# Substitutions in a minibinder against TsaE

The target is the tRNA threonylcarbamoyladenosine biosynthesis protein TsaE from Candidatus Azambacteria.

Target sequence: MNIIVTKSAEETKIVAKLFAEMLAQEMTAQGAVVVALDGALGAGKTTFAQGFAEGLGVKEKVKSPTFVLMHKHVLKGTSKKSQVKKYKYFYHADCYRLESEKDVSAIGLDEVMQDPENIVLVEWARRIKKAMPKDTIRVKFSYINGQTRKINFN

Starting binder: MSVDELIKKLKKILKELGLSEMAEQIENLKDEKEKKLLNDILDYIAKSKNPSFEEAKKALKERFKKYGIKNKQLERYYKFIVYILVNS

The two are predicted to dock like this:
Amino acid sequence: MNIIVTKSAEETKIVAKLFAEMLAQEMTAQGAVVVALDGALGAGKTTFAQGFAEGLGVKEKVKSPTFVLMHKHVLKGTSKKSQVKKYKYFYHADCYRLESEKDVSAIGLDEVMQDPENIVLVEWARRIKKAMPKDTIRVKFSYINGQTRKINFN
Amino acid sequence: MSVDELIKKLKKILKELGLSEMAEQIENLKDEKEKKLLNDILDYIAKSKNPSFEEAKKALKERFKKYGIKNKQLERYYKFIVYILVNS
């Protein structure tokens, strides 16, 4: 029993929102809170990213940053809850087009993941497996059928 | 409050959130060790009346050690359940 089943995009957003709210209350000892999303195209990763950003109080629309590689969102003043106040930035990265660890440094993602003021959501993290922090929280998405998805947290 | 009453409350919250499948998974948990672990965690919450999430996380971690369960996925899942319960 370690899998959440959702039957719609809205349920996936609700799960993601609650998960982000929970993580914003976590105490980090080293570096950023890093969440890796893994799964096939269309498995719910972008829907989860939208709900996750909402849980952090991000008001602008969130889209997968596949072509620009990384989006930065300011968290200051986005939530009434004091727990979010300890984080300054939410970064949403998509590693689909990255080819090596050199690309990670070129876009500054390694530095972003080391900064304790950041929450970082990484799509296609398996492309840069060696660059991911050891304490990365992994979220795996699977199809069951139609609109039904499985979400597995590490 | 009793553990049974707390389980009923959790199921109601999950259904209101549209997470009925989680409610069914909790109700239909078959592994006896995982079941005893979850009930012990919920008993702590029921007796504490309004624990903070930090207090509940500490109690959860202690009980995972007590039962000798080293399963990070299960620990994350139970932590998520506890978060939903104490923040509703």

All structures here are computed, so every effect on binding is a prediction rather than a measurement.

## Round 1: tryptophan in place of Gln25, tyrosine in place of Lys79

Binder Gln25 touches target Met1 and hydrogen-bonds to the target's Ile3 backbone; binder Lys79 touches target Met22 and salt-bridges target Glu26. Do these substitutions undermine what the starting design does well?

Prediction: Yes, severely. No reliable binding arrangement emerges, perhaps because the aromatic replacements cannot maintain those polar links.

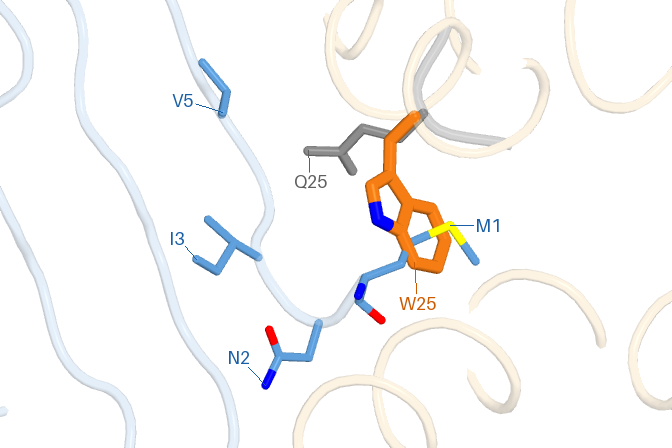
Tryptophan (orange) in place of binder Gln25 (gray), overlaid on the earlier pose beside target Met1, Ile3 and Val5 (blue). In every panel, a dashed line is a polar contact in that particular model; the text goes by what most predictions agree on, which may be fewer bonds.

## Round 2: asparagine in place of Gly18, phenylalanine in place of Gln25

Binder Gly18, in a loop, grazes target Glu11, while binder Gln25 bonds to the target's backbone. With both replaced, is binding tightened or loosened?

Prediction: Greatly loosened, by the look of it, with no dependable placement. An aromatic at position 25 is again suspect, though neither round isolates it.

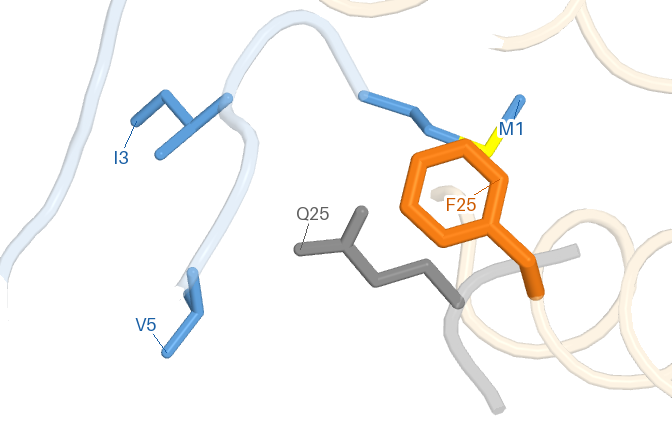
Phenylalanine in place of binder Gln25, overlaid on the earlier pose beside target Met1, Ile3 and Val5.

## Round 3: phenylalanine in place of Met22

Met22, in the binder's second helix, rests against target Ile4. Does phenylalanine here damage binding?

Prediction: It doesn't; binding is stable. The ring also meets Ile4, suggesting either hydrophobic side chain serves. The starting binder remains the working design.

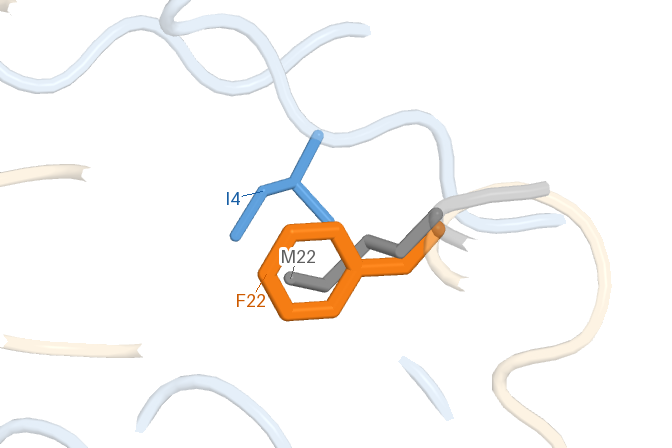
Phenylalanine in place of binder Met22, beside target Ile4.

## Round 4: glycine in place of Gln73

Gln73, in the binder's fifth helix, contacts target Asn2 and Asn154. Will glycine let the binder engage more strongly?

Prediction: Yes, more strongly, and glycine is kept. It only brushes those residues, while binder Leu74 gains contact with target Met1. Removing the side chain may let the helix settle better.

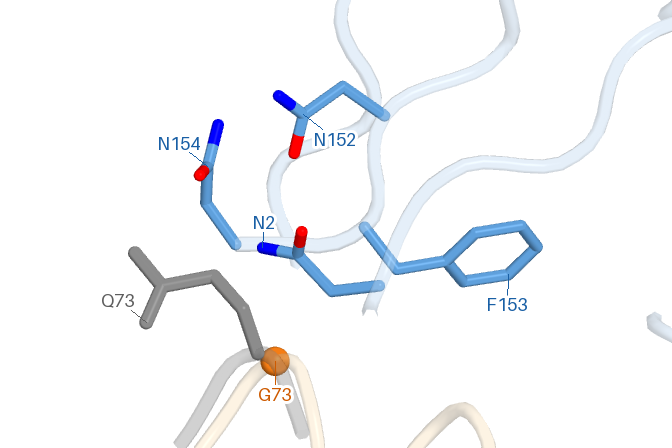
Glycine in place of binder Gln73, near target Asn2, Phe153 and Asn154.

## Round 5: leucine in place of Phe53, proline in place of Leu74

Binder Phe53, in helix four, lies against target Met22 and Gln25; binder Leu74 meets target Met1. Does this pair undermine the working design?

Prediction: Yes, it undermines binding. Leu53 retains only target Gln25, and Pro74 scarcely reaches Met1. Lost hydrophobic contact or helix distortion by proline could be responsible.

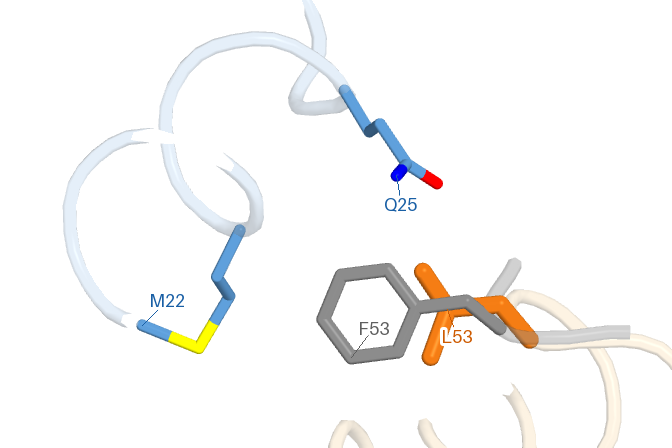
Leucine in place of binder Phe53, near target Met22 and Gln25.

## Round 6: arginine in place of Lys15, methionine in place of Arg76

Binder Lys15, in helix one, has no lasting target contact. Binder Arg76, in helix five, touches the target's Ile137 and Phe153 and hydrogen-bonds to its Asn154 backbone. Do the substitutions tighten or loosen binding?

Prediction: They appear to tighten it, and both are kept. Met76 contacts target Phe19, Ile137 and Phe153, a nonpolar patch that plausibly prefers an uncharged partner. Arg15 makes no steady contact, though a contribution cannot be excluded.

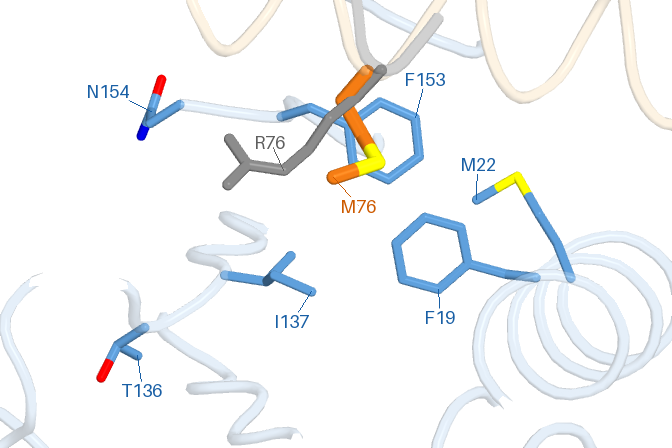
Methionine in place of binder Arg76, beside target Phe19, Ile137 and Phe153.

## Round 7: tryptophan in place of Glu21, glutamine in place of Met76

Binder Glu21, in helix two, touches target Val5 and salt-bridges target Lys7; binder Met76 covers the nonpolar patch. Does replacing them damage binding?

Prediction: It does; binding suffers. Trp21 keeps Val5 but loses Lys7, and Gln76 sets a polar amide against the same patch. Either change could explain the decline.

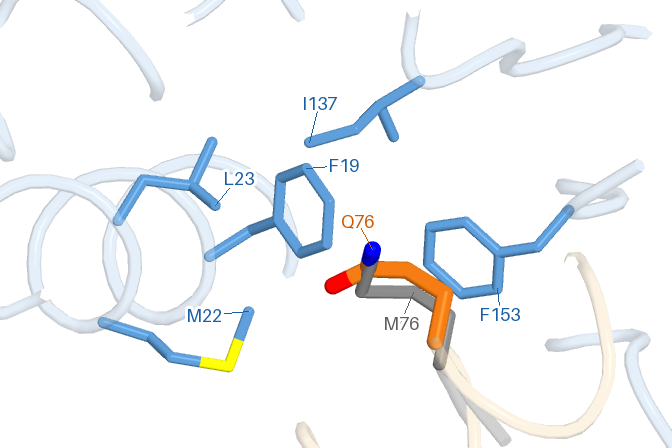
Glutamine in place of binder Met76, beside target Phe19, Ile137 and Phe153.

## Round 8: phenylalanine in place of Met22, alanine in place of Leu29

Binder Met22 touches target Ile4, and the binder's loop residue Leu29 touches target Met1. Will these substitutions strengthen engagement?

Prediction: Yes, and both join the working design. Phe22 retains Ile4, Ala29 releases Met1, and binder Gln25 shifts its hydrogen bond from the backbone of target Ile3 to that of Val5. Helix two may sit better, but alanine is never tested alone, so the credit stays with the pair.

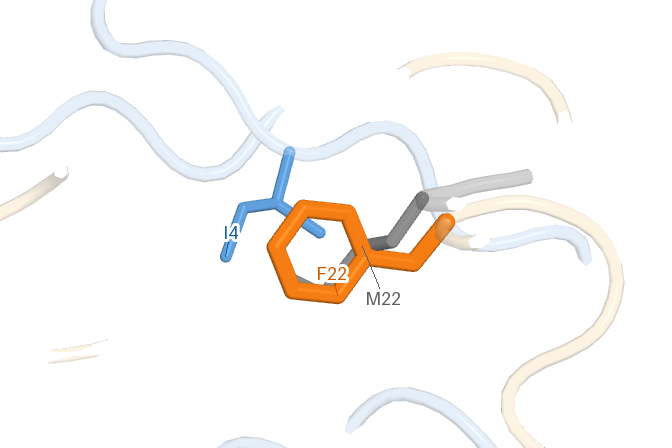
Phenylalanine in place of binder Met22, with target Ile4.

## Round 9: alanine in place of Leu74

Binder Leu74 now only skims target Met1 and Asn2. Does alanine undermine the working design?

Prediction: No, it keeps pace. Its contact is equally faint, suggesting leucine's bulk adds little here. Leucine stays.

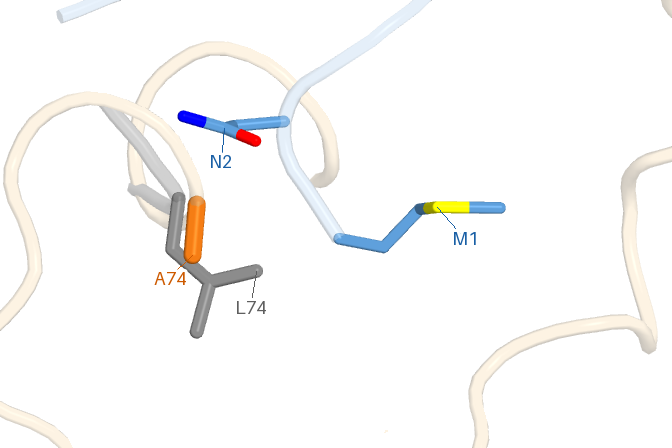
Alanine in place of binder Leu74, near target Met1 and Asn2.

## Round 10: methionine in place of Leu17

Leu17, in the binder's first helix, grazes target Ile14 and Leu18. With methionine, is binding tightened or loosened?

Prediction: Seemingly neither. Met17 settles against target Leu18, but this contact may be too peripheral to matter. The substitution is not kept.

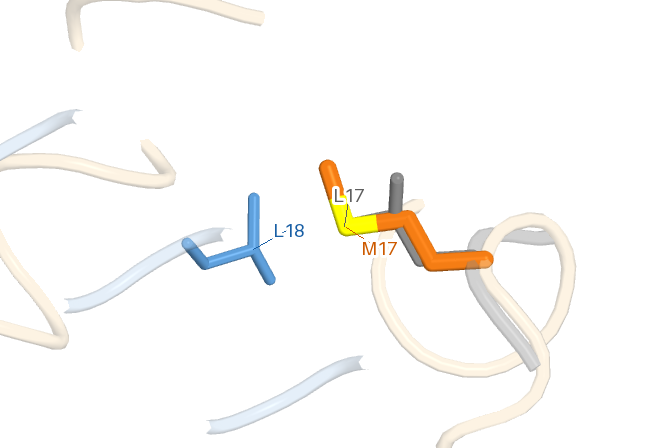
Methionine in place of binder Leu17, beside target Leu18.

## Round 11: phenylalanine in place of Leu19, arginine in place of Met76

The binder's loop residue Leu19 nestles against target Glu11, Ile14 and Val15; binder Met76 meets target Phe19, Ile137 and Phe153. Does this pair damage binding?

Prediction: It does; binding weakens. Binder Phe19 keeps leucine's partners. Arg76 regains its backbone bond to target Asn154 but loses both aromatic contacts, probably a poor trade, although its effect is not isolated.

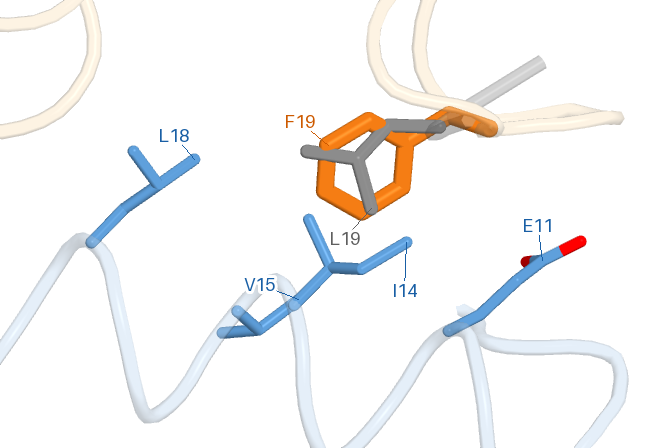
Phenylalanine in place of binder Leu19, beside target Glu11, Ile14 and Val15.

## Round 12: methionine in place of Leu17, arginine in place of Phe80

Binder Leu17 hardly reaches the target, whereas binder Phe80, in helix five, contacts target Ile4, Val15, Leu18, Phe19 and Met22. Will the variant engage more strongly?

Prediction: No, far less strongly, and its placement is unresolved. Since Met17 alone is neutral, the likely cause is arginine's charge entering a hydrophobic pocket.

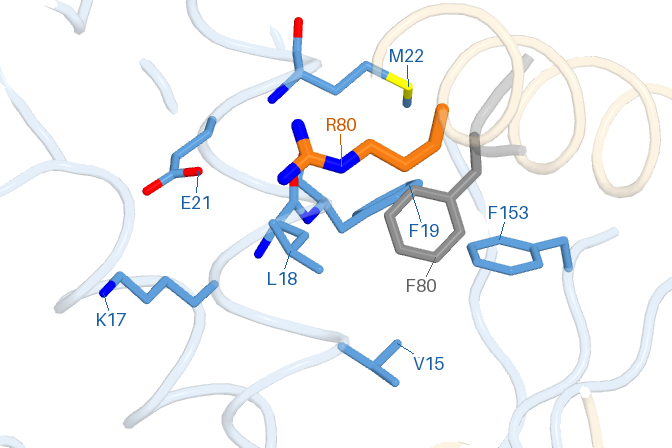
Arginine in place of binder Phe80, overlaid on the earlier pose near target Val15, Leu18, Phe19 and Met22.

## Round 13: glycine in place of Leu19, isoleucine in place of Leu74

Binder Leu19 rests on target Glu11, Ile14 and Val15; binder Leu74 skims target Met1 and Asn2. Do these substitutions undermine the working design?

Prediction: Yes, they do. Gly19 merely brushes Glu11 and Ile14, while Ile74 remains marginal. New contacts elsewhere apparently cannot compensate for the loop's missing leucine.

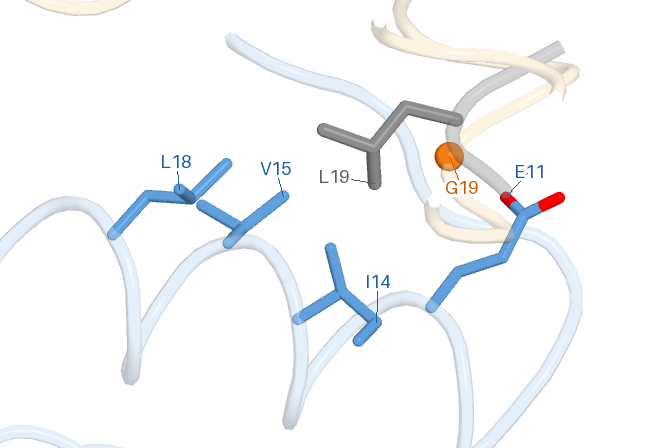
Glycine in place of binder Leu19, near target Glu11, Ile14 and Val15.

## Round 14: arginine in place of Leu19

Binder Leu19 covers that same stretch of target helix. With arginine there, is binding tightened or loosened?

Prediction: Sharply loosened, it seems. Arg19 only grazes target Leu18, binder Phe22 loses target Ile4, and binder Gln25 loses its hydrogen bond. Despite nearby target Glu11, a long, charged side chain probably fits this largely nonpolar site poorly.

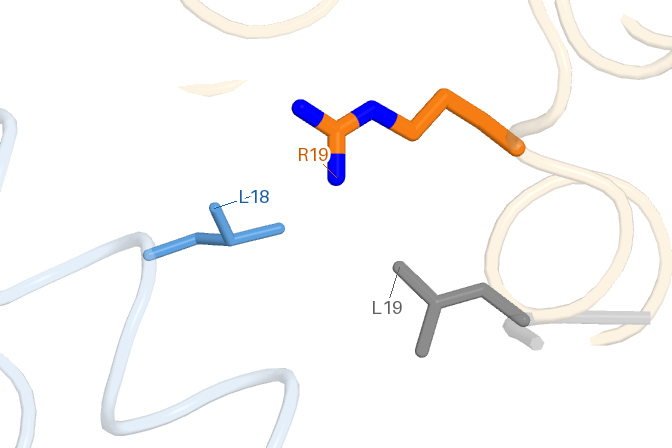
Arginine in place of binder Leu19, near target Leu18, with the old binder overlaid on the new pose.

## Round 15: tryptophan in place of Glu21, isoleucine in place of Phe22

Binder Glu21 contacts target Val5 and Lys7; binder Phe22 contacts target Ile4. Does replacing both damage binding?

Prediction: It does; binding suffers greatly. Both new residues keep the same partners, so the contacts do not explain the loss.

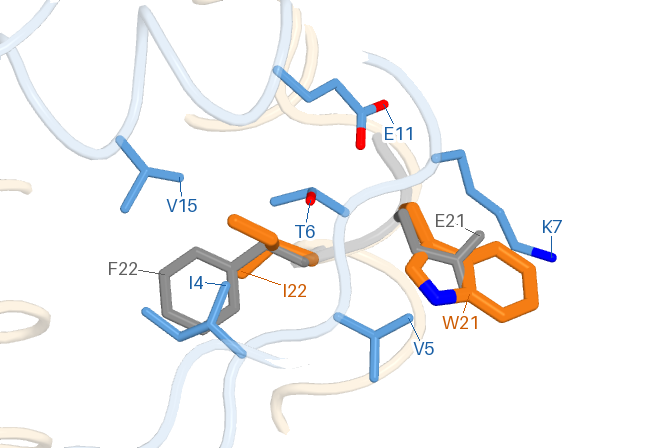
Tryptophan and isoleucine in place of binder Glu21 and Phe22, near target Ile4, Val5 and Lys7.

## What does this target want from a binder?

The best design comes from round 8. It carries Arg15, Phe22, Ala29, Gly73 and Met76, and is predicted to bind far better than the start.

Final binder: MSVDELIKKLKKILRELGLSEFAEQIENAKDEKEKKLLNDILDYIAKSKNPSFEEAKKALKERFKKYGIKNKGLEMYYKFIVYILVNS

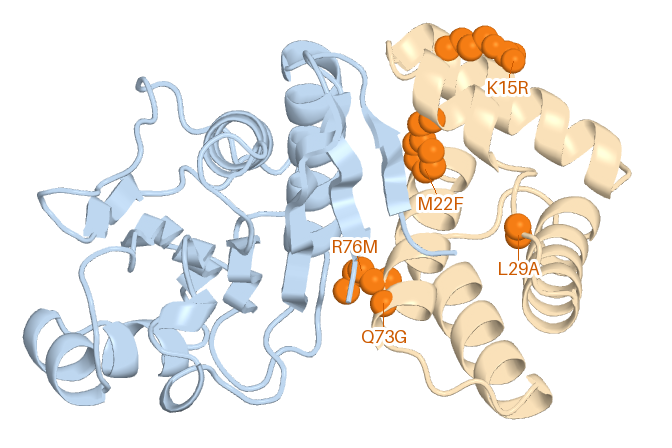
The final complex, with the target pale blue, the binder pale orange and the changed side chains as orange spheres.

The predictions favor a hydrophobic center: binder Phe80 in the pocket around target Leu18 and Phe19, binder Met76 against target Ile137 and Phe153, and binder Leu19 on target Ile14 and Val15. The binder's Phe53, Tyr77, Tyr83 and Ile84 extend this surface, and its Phe22 covers target Ile4, as methionine also can.

Around that center, the favored design keeps binder Gln25 bonded to the target's strand backbone, binder Glu21 beside target Lys7, and binder Lys57 and Lys79 paired with target Glu26. Glycine is preferred to glutamine at binder position 73.

The predictions argue most clearly against arginine at binder positions 19 and 80. Paired substitutions also cast doubt on aromatics at 25, tryptophan at 21, glycine at 19, leucine at 53, proline at 74 and polar side chains at 76.